Target, a NifU N-terminal domain-containing protein of the NIF FeS cluster assembly system, from unclassified Chloroflexota: MIERSEAARPEARREQQDLYSAAAVDHFTSPRNVGGVEEPDGKGSDTNPACGDRTTITVRLRDGRVTEARFRTFGCVAAIASASVLTELAAGRTAAEARALGPGDVISALGGLPERKEGCALMAVGALRAALVDAQVRARA

Starting binder, a nanobody numbered sequentially along its chain: QVQLQESGGGLVQAGGSLRLSCAVSGITFSLYDMYWYRQAPGKQRELVAIIIKYGQSAYADSAKGRFTISRDNTKNTVYLQMDNLKPEDTAVYYCNAEDEDDNYWGQGTQVTVSS

Modelled complex:
Amino acid sequence: MIERSEAARPEARREQQDLYSAAAVDHFTSPRNVGGVEEPDGKGSDTNPACGDRTTITVRLRDGRVTEARFRTFGCVAAIASASVLTELAAGRTAAEARALGPGDVISALGGLPERKEGCALMAVGALRAALVDAQVRARA
Amino acid sequence: QVQLQESGGGLVQAGGSLRLSCAVSGITFSLYDMYWYRQAPGKQRELVAIIIKYGQSAYADSAKGRFTISRDNTKNTVYLQMDNLKPEDTAVYYCNAEDEDDNYWGQGTQVTVSS
Repeated sequence: MIERSEAARPEARREQQDLYSAAAVDHFTSPRNVGGVEEPDGKGSDTNPACGDRTTITVRLRDGRVTEARFRTFGCVAAIASASVLTELAAGRTAAEARALGPGDVISALGGLPERKEGCALMAVGALRAALVDAQVRARA
Repeated sequence: QVQLQESGGGLVQAGGSLRLSCAVSGITFSLYDMYWYRQAPGKQRELVAIIIKYGQSAYADSAKGRFTISRDNTKNTVYLQMDNLKPEDTAVYYCNAEDEDDNYWGQGTQVTVSS
């Protein structure tokens, strides 16, 4: 289940469109890969200290590649959109390639984010990296 | 020449704490993932914790909630804070630096937890 901030309430007229690109609005309103991977290979979370938003990502790996990534987010439009697009970017990549995805890759895929919201992209990336390093520990255990 | 030097081991009573350090030279430390392993007498070496170059960390089940790995790239040092120590934590603790091409090990530091 995706948790959304009060700022995301849909009665908001054209103001949300003025703040975000079409891609970011799409990922917020129709987010991909919501939820948790069943019996995940790795799980990770991160927070945005500026606002307290939180994202958790779970992953499945096969032959060293991310075959599935899913997310749950407590946060704003930017937090949900960032996690949504990141799970798509990660799918099919090797664990090393997925770890190398940075907040710039998320922001580019969303067509930009307001400067004050760039920490939401970093939070999504942090959660994915935490999930991948958790998977490394589980595999080496 | 690459050197990994662990320190901070010793004898401690159960319930106590120790902080291990591993000073690294001869590589560009910030580019490496850093690991702590341990090996008890008669047992295989086991992973304790990872901190990747991007800063995220993860722990073996035996360490979760009690141990904290951290790194300071300005000092080329990785740390393992060990709290609420138990006799089963008794082992030689090794630091390890790894990237895709290279794998370097320290000589280890002894941790002994008395009951």

The site is a helical surface of the target made up of R99, A100, G126, R129, A130, V133, D134, Q136, V137 and R140. Its valines offer a nonpolar patch, and its arginines offer positive charge. Every structure and outcome described here is computed rather than measured.

In the starting model, binder L47, I50, I52 and A58 cover the target's valines, while binder Y54 and Q56 lie against target R129. Binder D33 forms a salt bridge with target R99. Target R140 pairs with binder E98 and takes hydrogen bonds from binder Y35 and Y37. All mutations are in the binder, and each trial is compared with the working design, the best one up to that point.

## Trial 1: Position 50

Problem. What happens when I50G removes a side chain from CDR2?

Solution. The mutation is predicted to be very harmful, and the starting sequence remains the working design. Binder I50 rests against target V133, Q136 and V137, but with glycine the binder cannot be placed reliably. Losing the isoleucine probably leaves a hollow over the valines, and glycine may also loosen the backbone.

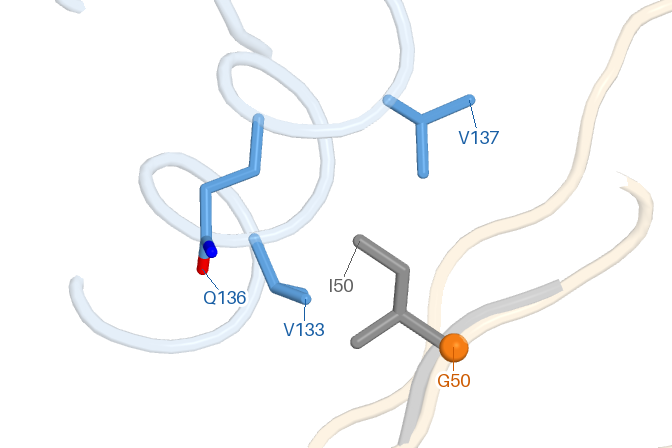
I50G overlaid on the earlier pose near target V133, Q136 and V137, with the old side chain gray, the new residue orange and target residues blue. Dashes in these pictures mark polar contacts in a single prediction; the text goes by what most predictions agree on, which may be fewer bonds.

## Trial 2: Position 28

Problem. How does T28I, a polar-to-nonpolar swap in CDR1, fare?

Solution. The calculation favors it, and T28I enters the working design. Neither threonine nor isoleucine keeps a lasting contact with the target, so the contacts do not explain the gain. An effect on the loop's shape is possible.

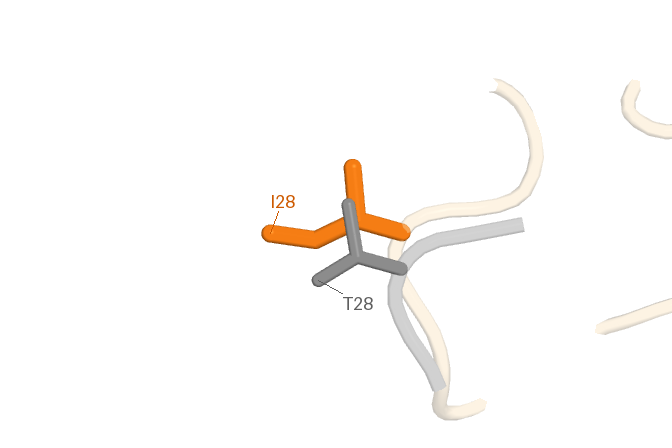
T28I, with no target residue near enough to draw.

## Trial 3: Positions 50 and 58

Problem. What follows when I50S and A58N bring polar groups into CDR2?

Solution. The pair is far inferior by the score and is dropped. Binder I50 and A58 both lie against target V133 and V137, and the variant has no dependable binding position. Valine side chains cannot hydrogen-bond, so burying serine and asparagine against them would likely give up water with little in return. Neither mutation can be blamed individually.

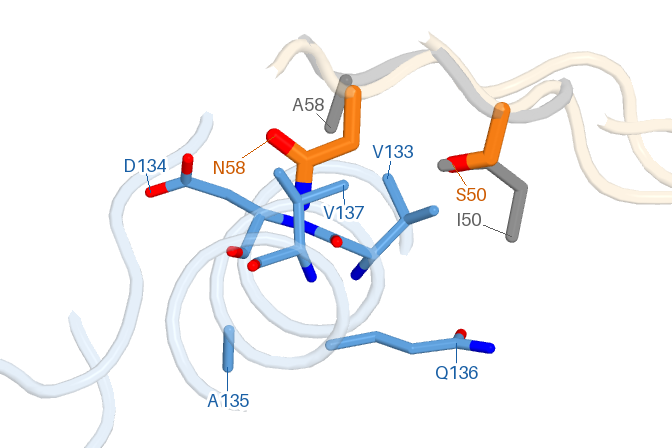
I50S and A58N overlaid on the earlier pose, beside target V133, D134, Q136 and V137.

## Trial 4: Positions 31 and 52

Problem. What is the effect of L31R in CDR1 together with I52L in CDR2?

Solution. The calculation strongly disfavors the combination, so the working design stands. Binder position 31 has no persistent target contact before or after, and L52 meets target R99 and V133 just as I52 does. However, the salt bridge from binder D33 to target R99 disappears. The new arginine might compete for D33, or leucine's different branching might shift R99; the trial cannot distinguish these ideas.

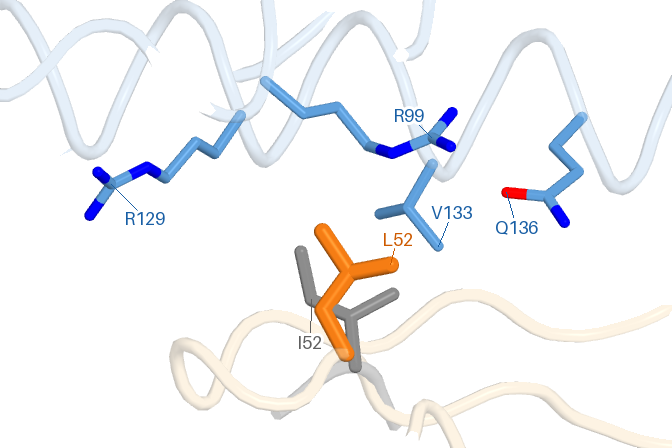
I52L with target R99, R129, V133 and Q136.

## Trial 5: Position 101

Problem. Does D101S, which removes a negative charge from CDR3, matter?

Solution. It is predicted to be harmless but no real help, and is not adopted. Neither residue engages the target consistently, which suggests that this charge contributes little to the interface.

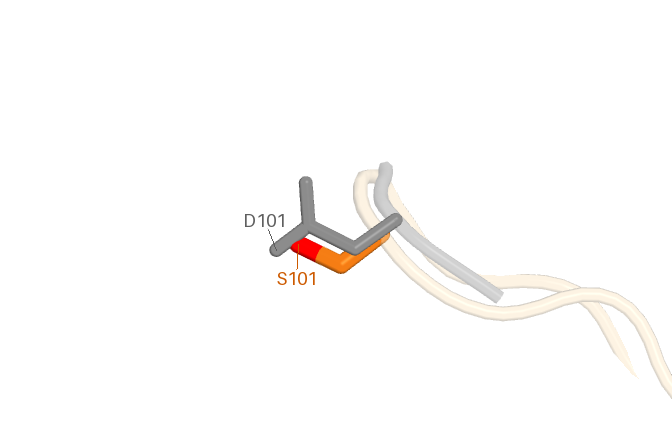
D101S, with no target residue within drawing range.

## Trial 6: Positions 50 and 54

Problem. How does I50G perform when joined by Y54D in CDR2?

Solution. This variant is much inferior by the score and is set aside. In the working design, binder I50 covers the valine patch and Y54 leans on target R99 and R129. After the mutations, the placement is uncertain. Aspartate might in principle pair with an arginine, but it does not rescue I50G. Since I50G alone causes a large drop, little can be learned about Y54D itself.

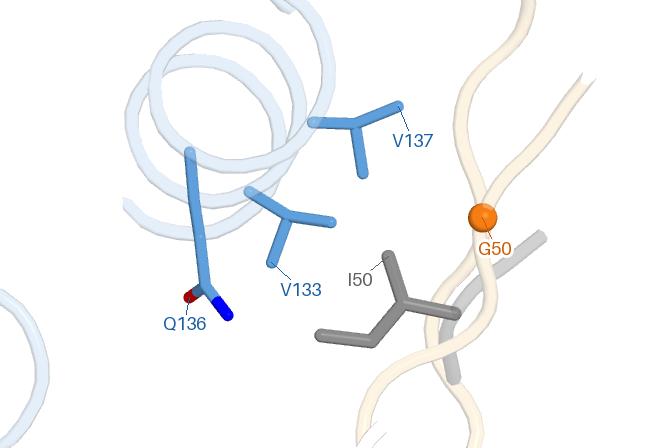
I50G with target V133, Q136 and V137.

## Trial 7: Two prolines

Problem. What do I50P and A58P do to the design?

Solution. Together they are predicted to do major harm, and neither is kept. The original residues sit against target V133 and V137, whereas the variant yields no trustworthy arrangement. Proline is largely nonpolar, but it restricts the backbone and lacks an amide hydrogen. The pair may therefore distort the strands that present CDR2 to the target.

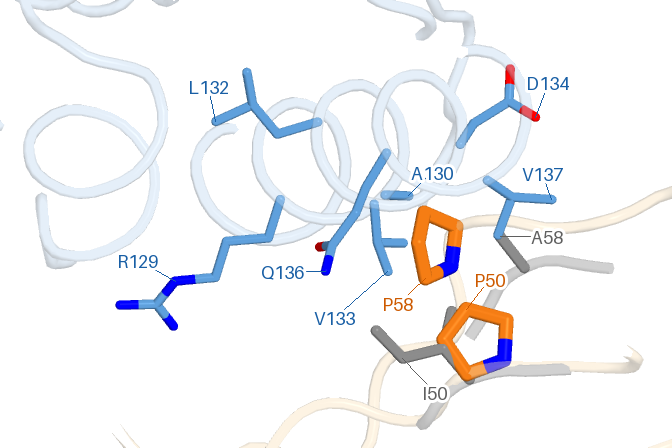
I50P and A58P overlaid on the earlier pose, with target residues including V133, D134, Q136 and V137.

## Trial 8: Position 33

Problem. What comes of D33G, which removes an acidic side chain from CDR1?

Solution. The change is heavily disfavored by the calculation, and D33 stays. Its carboxylate pairs with target R99, and without it the binder's position becomes unreliable. This single mutation suggests that the salt bridge is an anchor, although glycine's flexibility could add to the loss.

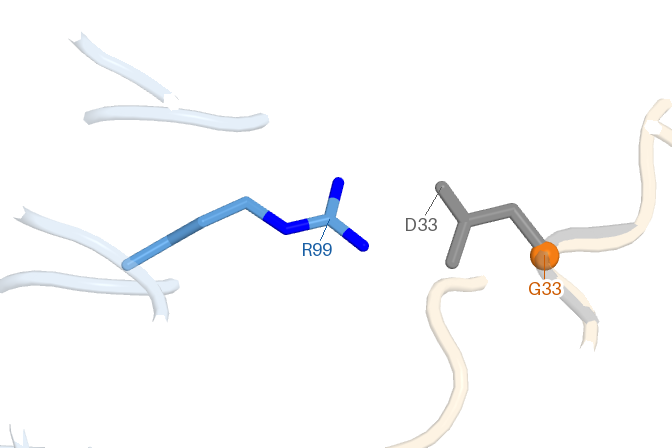
D33G overlaid on the earlier pose, next to target R99.

## Trial 9: Position 54

Problem. How does Y54F, the removal of a hydroxyl in CDR2, turn out?

Solution. The score is about level, and the working design keeps tyrosine. Binder Y54 contacts target R99 and R129, while F54 retains only R129. Either aromatic ring can lie along an arginine side chain, so the hydroxyl and the contact with R99 appear dispensable.

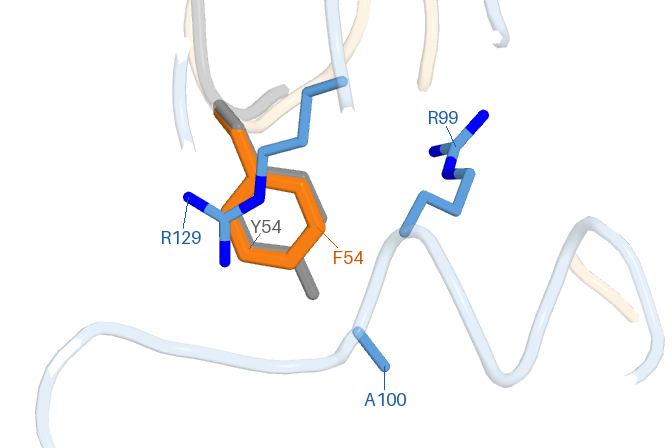
Y54F with target R99, A100 and R129.

## Trial 10: Positions 57 and 99

Problem. What results from S57A in CDR2 combined with D99N in CDR3?

Solution. The pair is superior by the score, and both mutations join T28I in the working design. Binder position 57 only grazes target V133, as serine or as alanine. Binder position 99 has no regular target contact in either form. One mutation removes a hydroxyl and the other a charge, but the contacts reveal no reason for the gain, and neither can take sole credit.

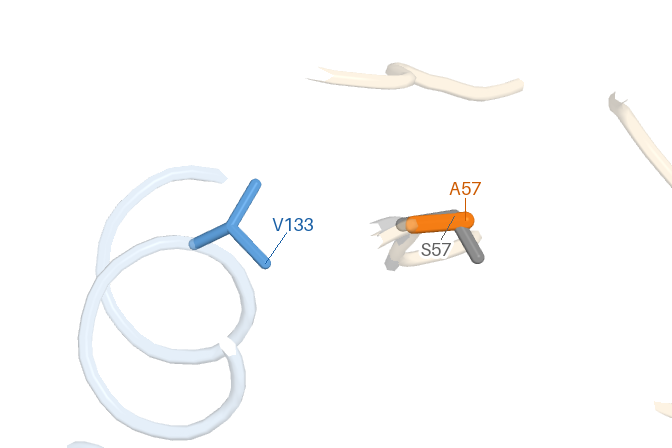
S57A with target V133.

## Trial 11: Position 35

Problem. What happens when Y35L replaces an aromatic side chain in CDR1 with a smaller aliphatic one?

Solution. The mutation is predicted to be helpful and is carried forward. In the working design going into this trial, binder Y35 hydrogen-bonds to target Q136 and presses against R140. L35 lacks that bond and only brushes R140, so added contact cannot account for the gain. Perhaps the smaller residue leaves R140 more room to meet binder Y37 and E98. A modelled hydrogen bond is not necessarily worth preserving.

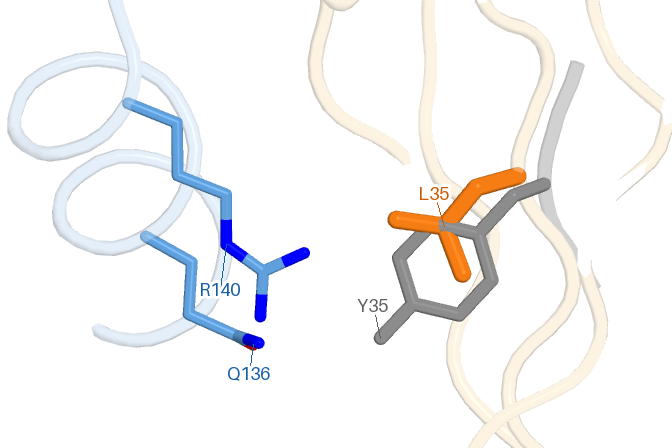
Y35L with target Q136 and R140.

## Trial 12: Positions 54 and 58

Problem. How do Y54M and A58V, both in CDR2, fare together?

Solution. They are far inferior by the score, and the working design is unchanged. Binder Y54 rests on target R99 and R129, and A58 fits against V133, D134 and V137. The variant cannot be positioned with confidence. Methionine gives up the flat ring, while valine adds branching where space may be tight; either could be responsible.

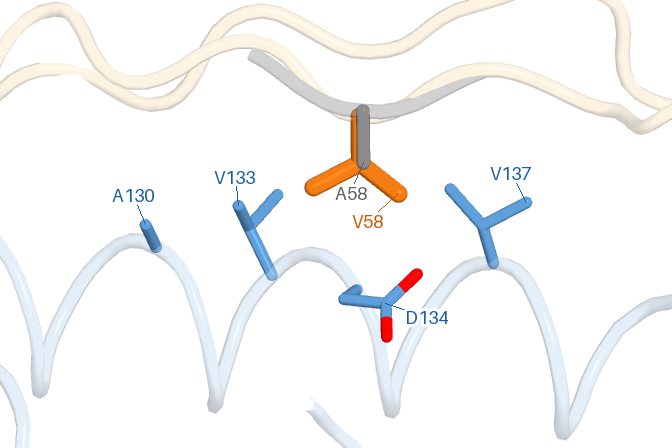
A58V overlaid on the earlier pose, beside target A130, V133, D134 and V137.

## Trial 13: Positions 33 and 50

Problem. What is the effect of D33N in CDR1 with I50T in CDR2?

Solution. A large harmful effect is predicted, so both are discarded. Binder D33 pairs with target R99, and I50 at this stage contacts V133. With the substitutions, no reliable complex emerges. Asparagine keeps roughly the shape of aspartate without its charge, and threonine keeps isoleucine's branching but is smaller and polar. Both changes plausibly hurt, though their shares are unknown.

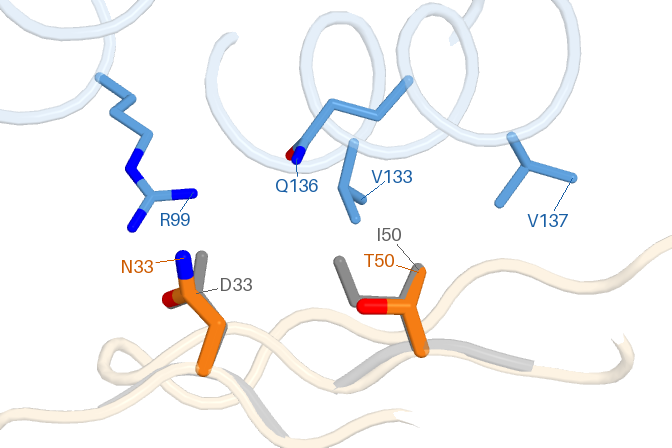
D33N and I50T overlaid on the earlier pose, with target R99, V133, Q136 and V137.

## Trial 14: Position 50

Problem. What does I50L, an exchange of isomers in CDR2, do?

Solution. The calculation shows no real preference, and I50 is retained. Binder I50 touches target V133, while L50 also reaches Q136 and V137, with no evident benefit from the wider contact. Set beside the variants carrying glycine, serine, proline or threonine, this suggests that nonpolar bulk matters more here than exact branching.

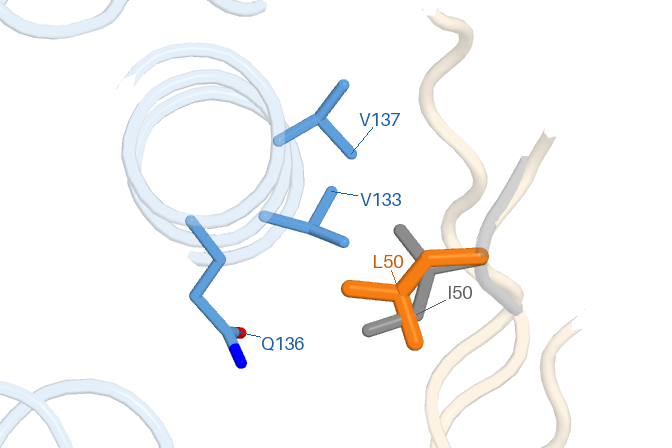
I50L with target V133, Q136 and V137.

## Trial 15: Position 58

Problem. What follows when A58W puts a large aromatic side chain into CDR2?

Solution. It is sharply disfavored by the calculation and is not kept. The methyl group of binder A58 nestles against target V133, D134 and V137, and tryptophan leaves the binding position unresolved. There is probably too little room against the helix. The variants with asparagine, proline and valine here fit that reading, although each carries a second mutation.

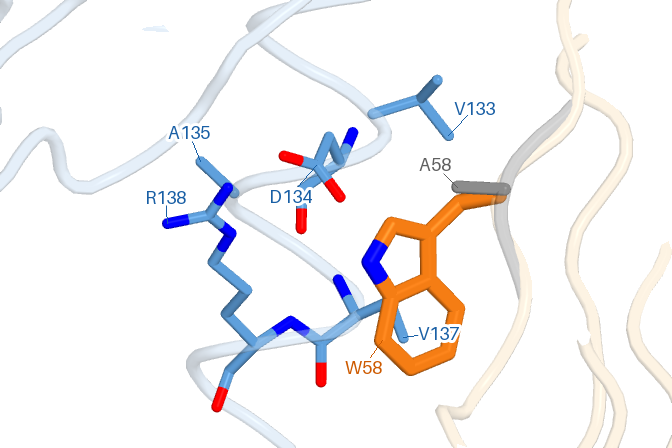
A58W overlaid on the earlier pose, near target V133, D134, A135, V137 and R138.

## Trial 16: Positions 53 and 98

Problem. How does K53R in CDR2 fare alongside E98Y in CDR3?

Solution. The pair is predicted to be highly harmful, and the working design stands. Binder K53 makes only glancing contact with target R99, while E98 forms a salt bridge with R140. The variant has no well-defined placement. K53R preserves charge, whereas E98Y removes it and adds bulk, making E98Y the likelier cause, though it is not tested alone.

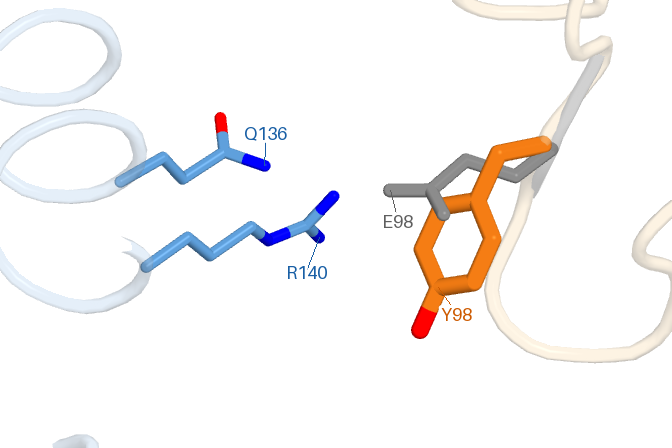
E98Y overlaid on the earlier pose, with target Q136 and R140.

## The final design

The best design overall is the one from trial 11, carrying T28I, Y35L, S57A and D99N. It is far superior to the start by the score, and its interface is predicted with confidence.

Its sequence is: QVQLQESGGGLVQAGGSLRLSCAVSGIIFSLYDMLWYRQAPGKQRELVAIIIKYGQAAYADSAKGRFTISRDNTKNTVYLQMDNLKPEDTAVYYCNAENEDDNYWGQGTQVTVSS

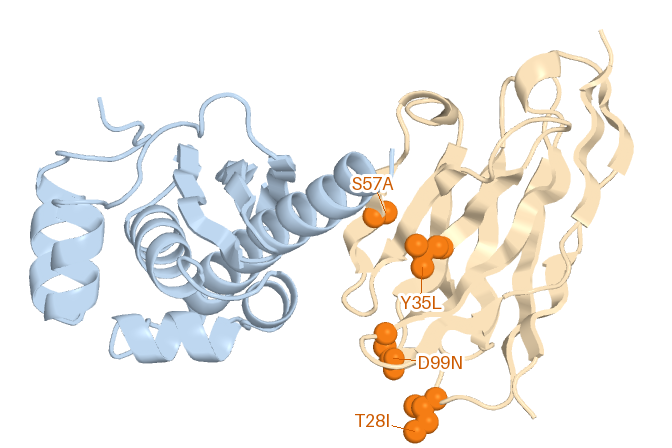
The final complex, with the target pale blue, the binder pale orange and side chains that differ from the start as orange spheres.

## What this target wants

The predictions favor a nonpolar center flanked by acidic side chains. Over target V133 and V137, they favor isoleucine or leucine at binder position 50 and a small alanine at 58. Binder D33 pairs with target R99, and binder E98 with target R140; the evidence is more direct for D33. At binder position 54, either tyrosine or phenylalanine suits target R129.

Binder Y37, L47, I52 and Q56 complete the modelled interface, though none is varied alone. The gains come from positions that end up with little or no target contact: leucine at 35, isoleucine at 28, and A57 together with N99.

The predictions argue against shrinking position 50, enlarging position 58, placing polar residues or prolines at that pair of positions, and removing the acids that face target R99 and R140.